Mutating a nanobody against a bacterial PemK-like protein

The target, a bacterial PemK-like protein: MGTSTGIALSSGLCPGGVVLLPFPFSDLSETKLRPALLIAETGRGDWICCQITSQPYADPQAVEIDDNHFAKGSLRRISYVRPGKLFTANRSLFRRSLGLISANALESIRKALIAIISSPAASA

The starting nanobody: QVQLVETGGGLVQPGGSLRLSCTASGFTFSENAMNWVRQAPGKGLEWLSGISGKKGYAYYADSVKGRFTISRDNAKNTLYLQMNSLQPDDTAVYFCAKRKPYEYTSSSNPWAGWYWGQGTQVTVSS

Predicted complex (target, then binder):
């Protein structure tokens, strides 16, 4: 085994974890690793995740996280969790753990996600 | 009530420097990330730089990296932008900006979630 095997990934996956993975692909490319927030495990290594971006204007519903929202680690920049960009990914895609956000930050993001999912739909 | 007031704009020749300041009130400055954004004539808003509250991690848009430096003085509730090597296309109104707490919105406006200052004009003219 190599010296820096994925020890942090295997030992640190929990809700609120921030991981790097190949970003889901509008163009089907694996050329770009992006951070994602772990929301909940759904079994067999599958995780519900939210996209994280450093682009502050990309999403008016984004929840800002910075260094004071991390219990462990850091993205070393102001970042934005996008609760409207929810996806499922298997842990086998996760390349690295970047840290863990605080319980309070995770609660705020989950509330935003629930608000989006629960928003009234216009009947047509 | 969040208030952001930018100062330090003006007229400068190409290659020149300016330092912008933003005084903040109505929130705990040291616990909040802060940003600089600009709007050139006839163009949309462009994010330039941000700085985290606790550890002061700074990052920059590619268009200004290496020329602009963001900093903050938490004791004075003041955000700064040092602008060097200014060029005519840096001419814009410069805004100090802070992200609002999350609130659900159906708006498609990507900037709806921000508090803004009144802005300060920077003009780079040969």
């Amino acid at each position: 085994m190599g010296t820096s095997t994925g020890i942090a990934l295997s030992s640190g996956l929990c809700p609120g974890g921030v991981v790097l993975l190949p970003f889901p692909f509008s163009d089907l490319s694996e050329t770009k690793l992006r951070p994602a927030l772990l929301i909940a495990e759904t079994g067999r290594g599958d995780w519900i995740c939210c996209q994280i971006t450093s682009q502050p204007y990309a999403d008016p519903q984004a929840v800002e996280i910075d260094d004071n929202h991390f219990a462990k680690g850091s993205l070393r920049r102001i970042s934005y969790v996008r609760p409207g960009k929810l996806f499922t990914a298997n842990r086998s895609l996760f390349r690295r753990s970047l840290g863990l956000i605080s319980a309070n930050a995770l609660e705020s993001i989950r509330k935003a996600l629930i608000a989006i999912i629960s928003s009234p739909a216009a009947s047509a | 009530q969040v208030q952001l007031v930018e100062t330090g704009g003006g007229l400068v020749q190409p290659g020149g420097s300016l330092r912008l300041s933003c005084t903040a009130s109505g929130f705990t400055f040291s616990e909040n990330a802060m940003n600089w954004v600009r709007q050139a004539p006839g163009k949309g808003l462009e994010w330039l730089s941000g700085i985290s509250g606790k550890k002061g991690y700074a990052y920059y848009a590619d268009s200004v990296k290496g020329r602009f430096t963001i900093s903050r003085d938490n004791a004075k509730n003041t955000l700064y932008l040092q602008m060097n090597s200014l060029q005519p296309d840096d001419t814009a109104v410069y805004f100090c900006a802070k992200r609002k707490p999350y609130e659900y919105t159906s708006s498609s406006n990507p900037w709806a979630g921000w508090y803004w200052g009144q802005g300060t004009q920077v003009t780079v003219s040969s």

The site comprises target loop residues Pro56 to Ala62, a polar patch at Asp66, Asp67 and Asn68, the stretch from Arg76 to Tyr80, and a helix bearing Ala112, Ala115 and Ile116. All structures and outcomes here are computed predictions, unverified by measurement.

Numbering is sequential along each chain and follows no antibody scheme. Mutated residues always belong to the binder. Each mutant is built on and compared with the reference, the best design so far.

1. Following the introduction of phenylalanine in place of Arg99, proline in place of Tyr102 and threonine in place of Ser106, the complex is predicted to be far less stable. Arg99 hydrogen-bonds to the target backbone at Asp59, Pro60 and Ala62, which a phenyl ring cannot do. Proline also removes a ring lying against target Gln61, Val63 and Ala112. No reliable binding arrangement emerges, and the starting design remains the reference.

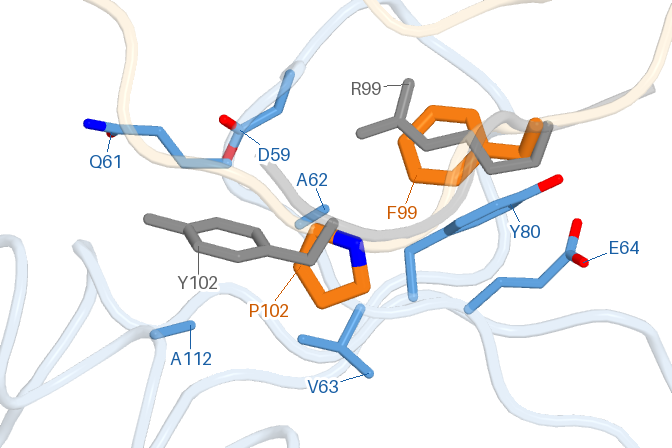
Phenylalanine in place of Arg99 and proline in place of Tyr102 near target Asp59, Gln61 and Tyr80, with old side chains gray, new ones orange and target residues blue. These views use one predicted model apiece and draw its polar contacts as dashes; the description keeps to bonds found in a majority of the models.

2. For tyrosine in place of Lys55 and asparagine in place of Tyr104, the computed change in binding is an increase. Position 55 keeps its contacts with target Asp67, and binder Gly53 gains a backbone hydrogen bond to that residue. Asn104 only grazes the surface where tyrosine packed, so the contacts explain the gain only partly. This mutant becomes the reference.

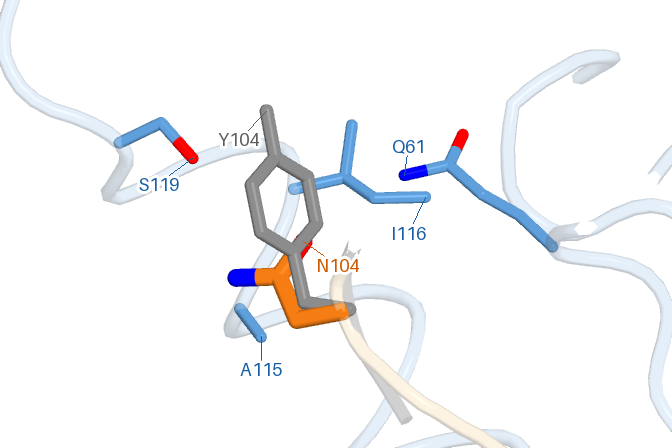
Asparagine in place of Tyr104 near target Gln61, Ala115, Ile116 and Ser119.

3. With serine in place of Ala33, asparagine in place of Lys54 and tyrosine in place of Trp114, predicted affinity falls sharply. In the reference, Ala33 rests against target Asp66 and Ile78, Lys54 against Asp67, and Trp114 against Pro56 and Tyr80. The mutant cannot be placed with confidence, perhaps because all three CDR loops are disturbed at once.

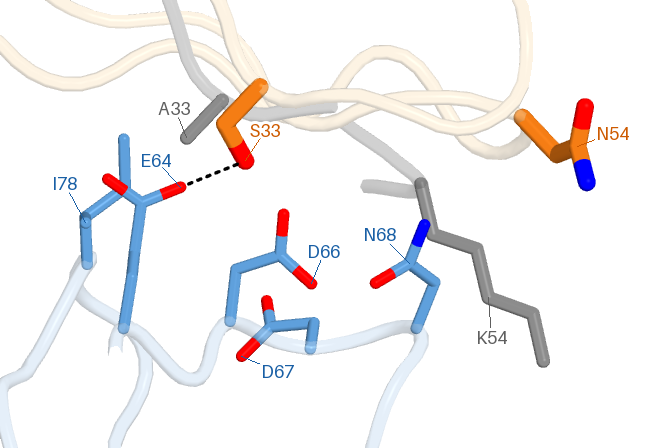
Serine in place of Ala33 and asparagine in place of Lys54 near target Asp66, Asp67 and Ile78.

4. Serine in place of Lys54, isoleucine in place of Pro110 and methionine in place of Trp114 give much weaker modelled binding than the reference. Serine removes a positive charge beside target Asp67, while the other mutations remove rings touching target Tyr57, Pro56 and Tyr80. Either loss could explain why no convincing complex forms.

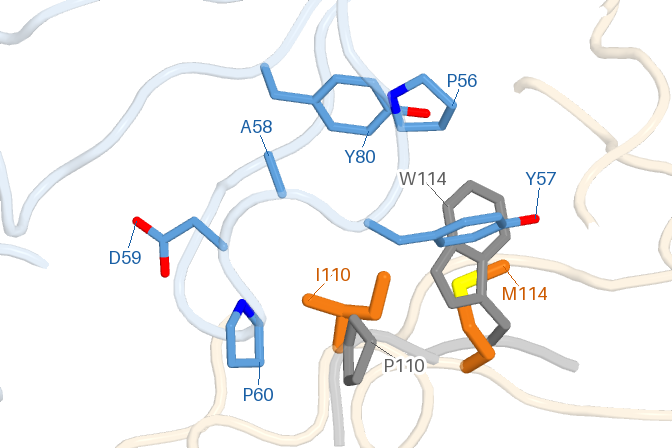
Isoleucine in place of Pro110 and methionine in place of Trp114 near target Pro56, Tyr57 and Tyr80.

5. Grafting alanine in place of Gly53 and tyrosine in place of Ser107 onto the reference leaves its predicted grip about the same. Ala53 retains the backbone hydrogen bonds to target Asp66 and Asp67, and Tyr107 settles against target Pro60. Binder Ser30 and Ala33 each lose a backbone hydrogen bond, possibly offsetting that packing. Neither mutation is kept.

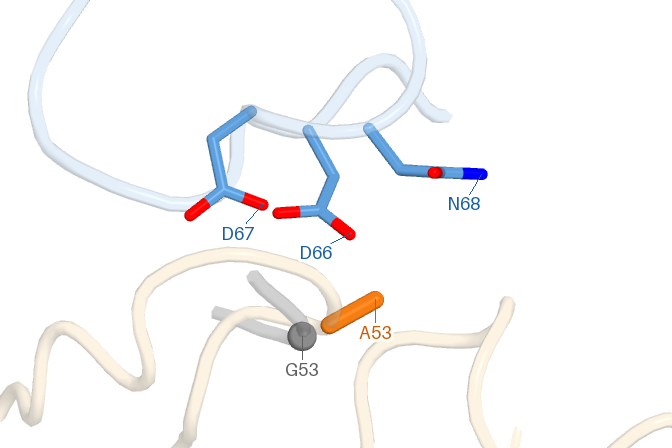
Alanine in place of Gly53 near target Asp66, Asp67 and Asn68.

6. Histidine in place of Lys54, phenylalanine in place of Ser107 and glycine in place of Trp111 are expected to be highly detrimental to binding. The mutant's position is uncertain, but glycine removes the indole that covered target Tyr57, and a mostly neutral histidine probably suits target Asp67 less well than lysine.

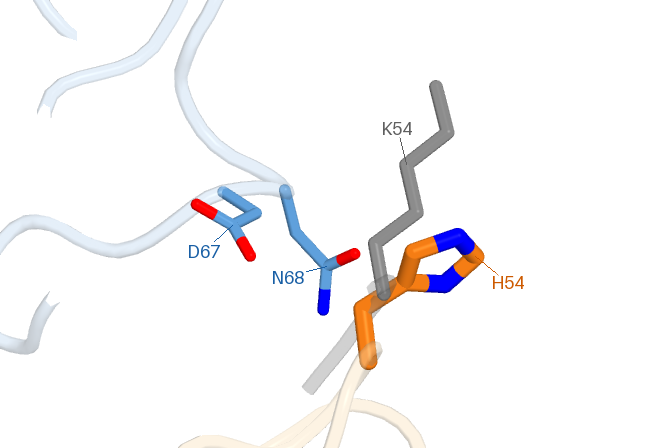
Histidine in place of Lys54 near target Asp67 and Asn68.

7. After introducing serine in place of Ala33, glutamine in place of Lys54 and tyrosine in place of Asn104, the modelled complex is much less stable. Ser33 hydrogen-bonds to target Asp66, and Tyr104 meets target Gln61. However, the backbone bond from position 54 moves from target Asp67 to Asn68, and binder Ser30 and Gly53 lose theirs. Disruption of this polar network probably outweighs the new contacts.

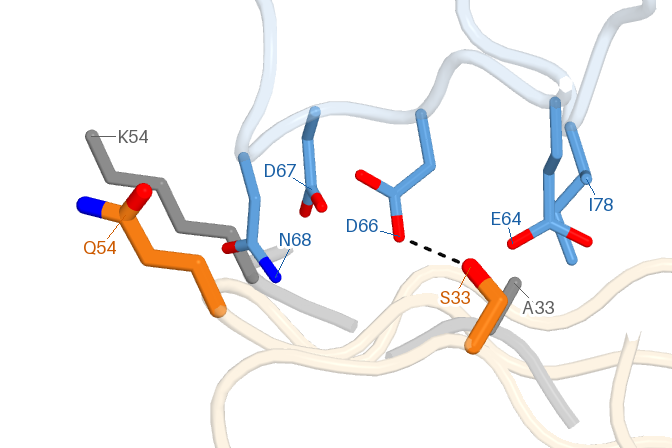
Serine in place of Ala33 and glutamine in place of Lys54 near target Asp66, Asp67 and Asn68.

8. For aspartate in place of Ser30, lysine in place of Tyr55 and leucine in place of Tyr102, the prediction is a large decrease in binding. Ser30 bonds through its backbone to target Asn68, so an aspartate here may be repelled by the neighbouring Asp66 and Asp67. Leucine also gives up aromatic packing against target Gln61, Val63 and Ala112. No dependable structure is available to distinguish these effects.

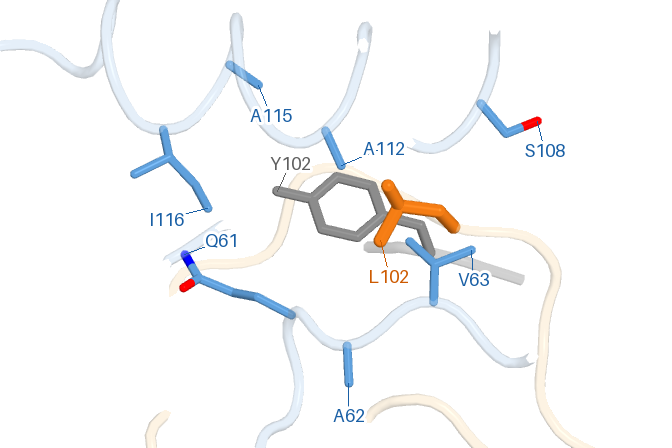
Leucine in place of Tyr102 near target Gln61, Val63 and Ala112.

9. With serine in place of Ala33 and threonine in place of Lys54, computed affinity worsens greatly. Serine brings a hydroxyl to a contact with the nonpolar target Ile78, and branched threonine may distort the backbone that bonds to target Asp67. Together they suffice to leave the binder without a well-defined placement.

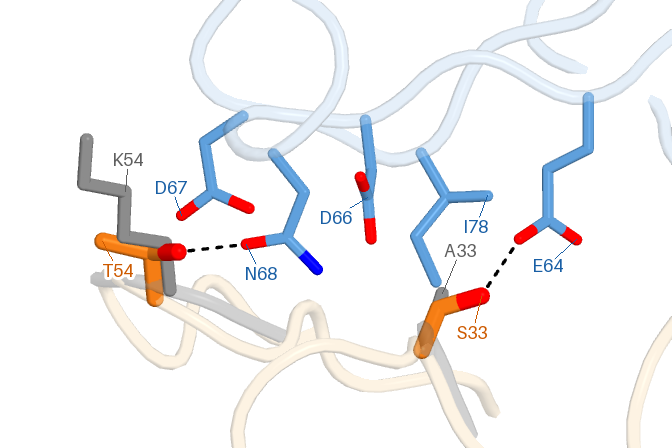
Serine in place of Ala33 and threonine in place of Lys54 near target Asp66, Asp67 and Ile78.

10. Arginine in place of Asn35, phenylalanine in place of Tyr57 and lysine in place of Ser107 improve predicted binding relative to the reference. Asn35 scarcely reached the target, whereas the longer arginine lies against target Tyr57 and Tyr80 and hydrogen-bonds to the latter. Binder Phe57 keeps the contact with target Arg76 and adds Asp67, while Lys107 remains peripheral. Binder Glu103 gains a backbone bond to target Pro60, although a few contacts elsewhere lapse. All three mutations are carried forward.

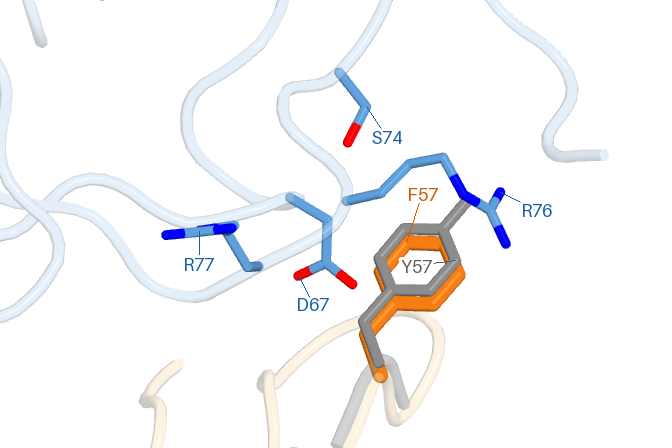
Phenylalanine in place of binder Tyr57 near target Asp67 and Arg76.

11. Grafting lysine in place of Ser52, tyrosine in place of Phe57 and threonine in place of Tyr102 onto the reference is predicted to loosen its grip severely. The small Ser52 hydrogen-bonds to target Asp67, and lysine may not fit despite its complementary charge. Threonine is probably too short to span target Gln61, Ala112 and Ala115. The mutant's own contacts cannot be assigned reliably.

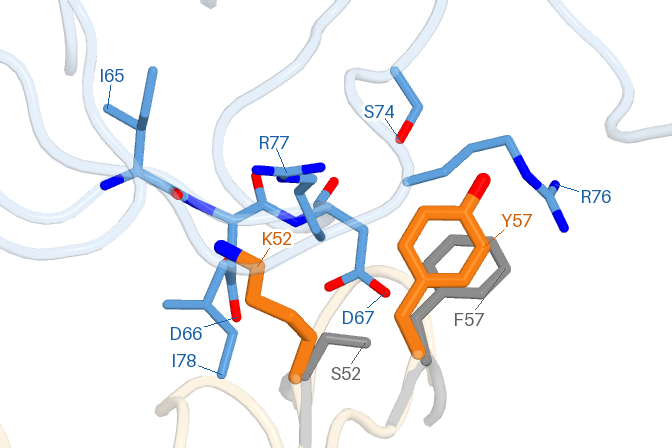
Tyrosine in place of Phe57 and lysine in place of Ser52, overlaid on the reference pose near target Asp66, Asp67 and Arg76.

12. Leucine in place of Glu31, isoleucine in place of Tyr102 and histidine in place of Asn104 are expected to be detrimental to binding. Position 31 loses its backbone bond to target Asn68. Ile102 holds only target Ala112, where the ring also reached Gln61 and Ala115. Binder Glu103 and Trp114 lose hydrogen bonds too, suggesting that CDR3 sits less snugly.

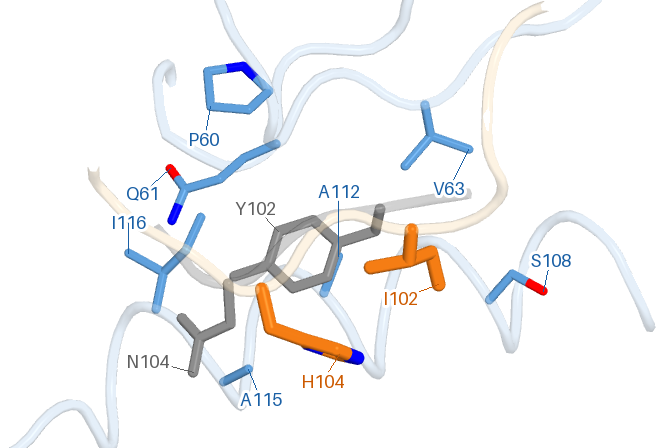
Isoleucine in place of Tyr102 and histidine in place of Asn104 near target Gln61, Ala112 and Ala115.

13. Following the introduction of valine in place of Ile51, phenylalanine in place of Tyr102 and alanine in place of Glu103, the complex is predicted to be more stable. Phe102 extends the ring's contacts to target Ile116, plausibly because this nonpolar helix face suits a ring without a hydroxyl. Ala103 preserves the backbone bond to target Pro60, and Val51 stays marginal. Binder Asn104 now hydrogen-bonds to target Ser119 and the backbone of Ala115. This mutant becomes the reference.

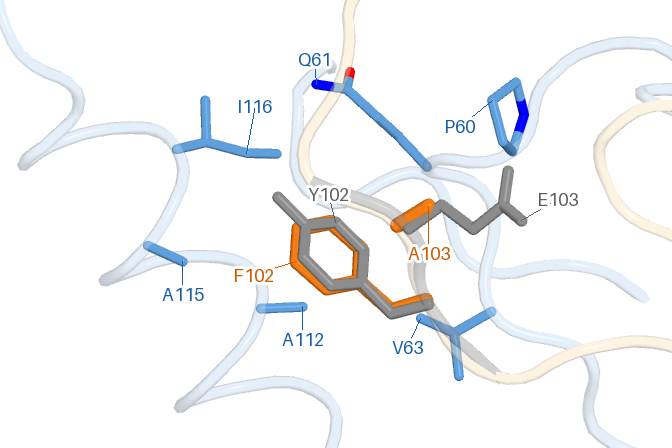
Phenylalanine in place of Tyr102 and alanine in place of Glu103 near target Pro60, Ala112 and Ile116.

14. For glycine in place of Arg35, tyrosine in place of Gly50 and glutamine in place of Gly53, the computed change in binding is a steep decrease. Glycine cannot supply the arginine's hydrogen bond to target Tyr80, and the two larger side chains may crowd target Ile78, Asp66 and Asp67. No trustworthy complex results.

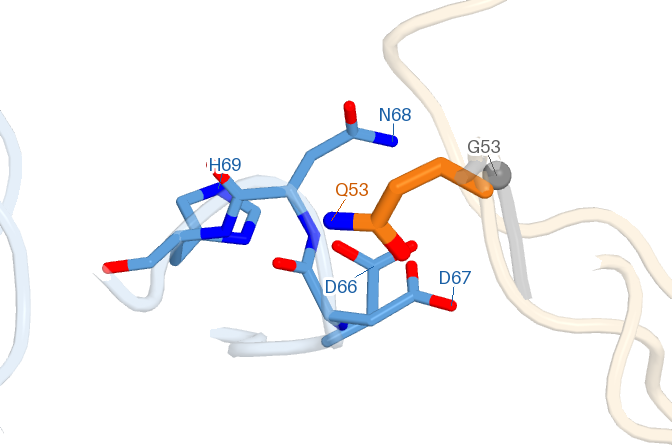
Glutamine in place of Gly53, overlaid on the reference pose near target Asp66, Asp67 and Asn68.

15. With tyrosine in place of Gly53, tyrosine in place of Phe102 and isoleucine in place of Gly113, predicted affinity is far worse. The bound arrangement is unresolved. Since earlier references accommodate Tyr102, the likelier cause is bulk replacing the glycines beside target Asp66, Asp67 and Pro60.

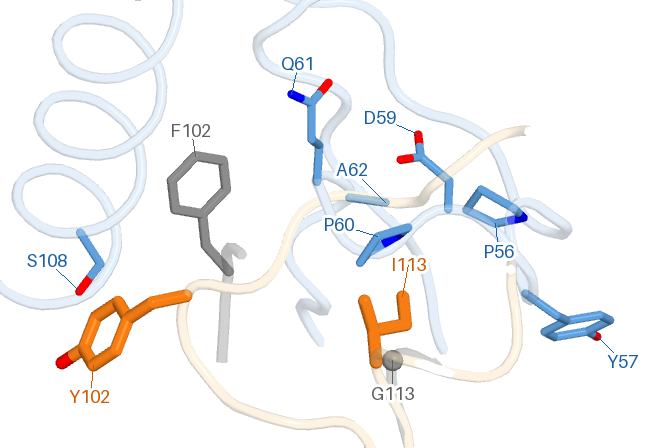
Tyrosine in place of Phe102 and isoleucine in place of Gly113, overlaid on the reference pose near target Pro60 and Gln61.

16. Arginine in place of Lys54, tryptophan in place of Tyr59 and valine in place of Arg99 greatly weaken modelled binding relative to the reference. Arg54 adds hydrogen bonds, including one to the backbone of target Phe70, and Trp59 reaches target Ser54. Valine, however, forfeits the bonds to the target backbone at Asp59 and Ala62. The binder shifts, and its Phe102 leaves target Gln61 and Ala112. The new contacts apparently cannot replace those anchors.

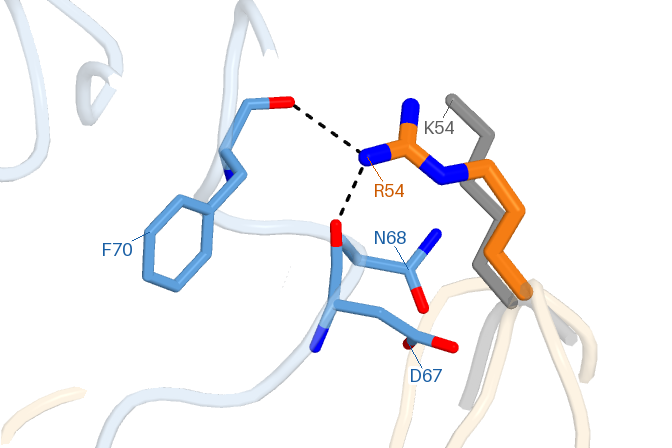
Arginine in place of Lys54 near target Asp67, Asn68 and Phe70.

17. Grafting leucine in place of Glu31, asparagine in place of Ser52 and tyrosine in place of Trp114 onto the reference greatly loosens its predicted grip. Glu31 now only brushes the target, but Ser52 fits against target Asp66 and Asp67, and Trp114 hydrogen-bonds to the backbone of target Tyr57. Altered geometry at these two positions may explain why the mutant finds no settled placement.

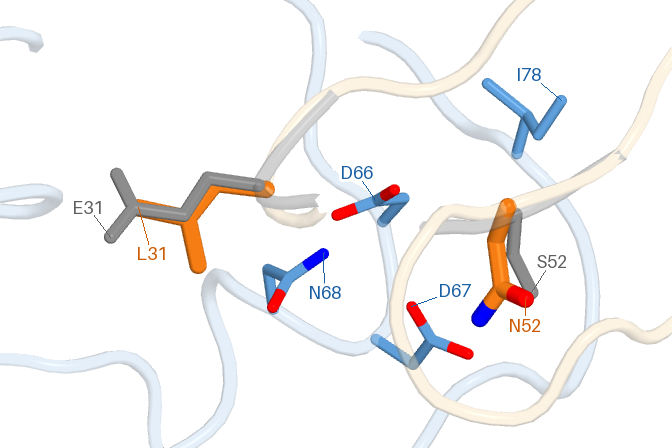
Asparagine in place of Ser52 and leucine in place of Glu31, overlaid on the reference pose near target Asp66, Asp67 and Asn68.

18. Proline in place of Ala103 and phenylalanine in place of Trp114 are expected to be strongly detrimental to binding. Proline, which constrains the backbone and has no amide hydrogen, loses the bond to target Pro60. Phenylalanine, lacking the indole nitrogen, loses the bond to target Tyr57 and only skims Pro56 and Tyr80. Binder Pro110 and Trp111 gain contact with target Tyr57, evidently without compensating.

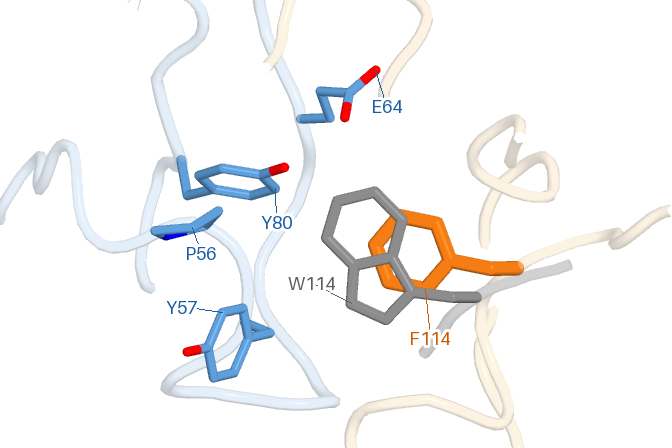
Phenylalanine in place of Trp114 near target Pro56, Tyr57 and Tyr80.

The best design is mutant 13, which has a confidently modelled interface and is predicted to bind far better than the start. It carries Arg35, Val51, Tyr55, Phe57, Phe102, Ala103, Asn104 and Lys107.

Its sequence: QVQLVETGGGLVQPGGSLRLSCTASGFTFSENAMRWVRQAPGKGLEWLSGVSGKYGFAYYADSVKGRFTISRDNAKNTLYLQMNSLQPDDTAVYFCAKRKPFANTSKSNPWAGWYWGQGTQVTVSS

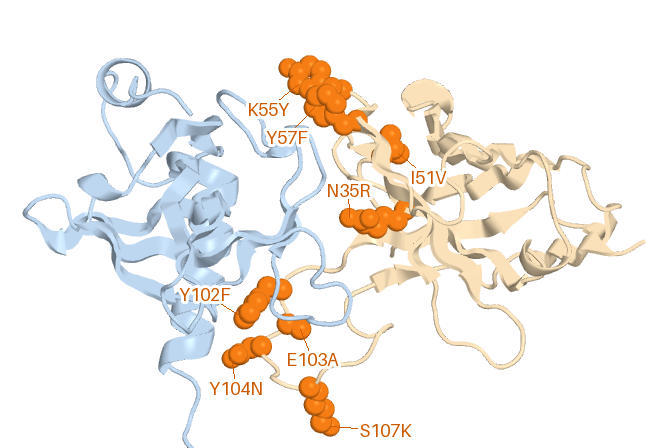
The final complex, with the target pale blue, the binder pale orange and side chains that differ from the start as orange spheres.

Because every mutant combines mutations, the preferences of single positions are inferences. Against target Asp66 to Asn68, the predictions favor an intact network of hydrogen bonds, with serine at binder position 52, glycine or at most alanine at 53, and lysine at 54. Aromatic residues at binder positions 55, 57 and 59 cover target Asp67, Arg76 and Arg77, and the small, nonpolar Ala33 meets target Ile78.

Around target Tyr57 and Tyr80, they favor binder residues that both pack and donate hydrogen bonds: Arg35, Arg99 and Trp114. Toward the target helix, they favor an aromatic ring at 102, preferably phenylalanine, and asparagine at 104, with the backbone of 103 free to bond to target Pro60. They disfavor bulk at the binder's interface glycines, proline at 102 or 103, and the tested replacements of Lys54, Arg99 and Trp114, even those that look conservative.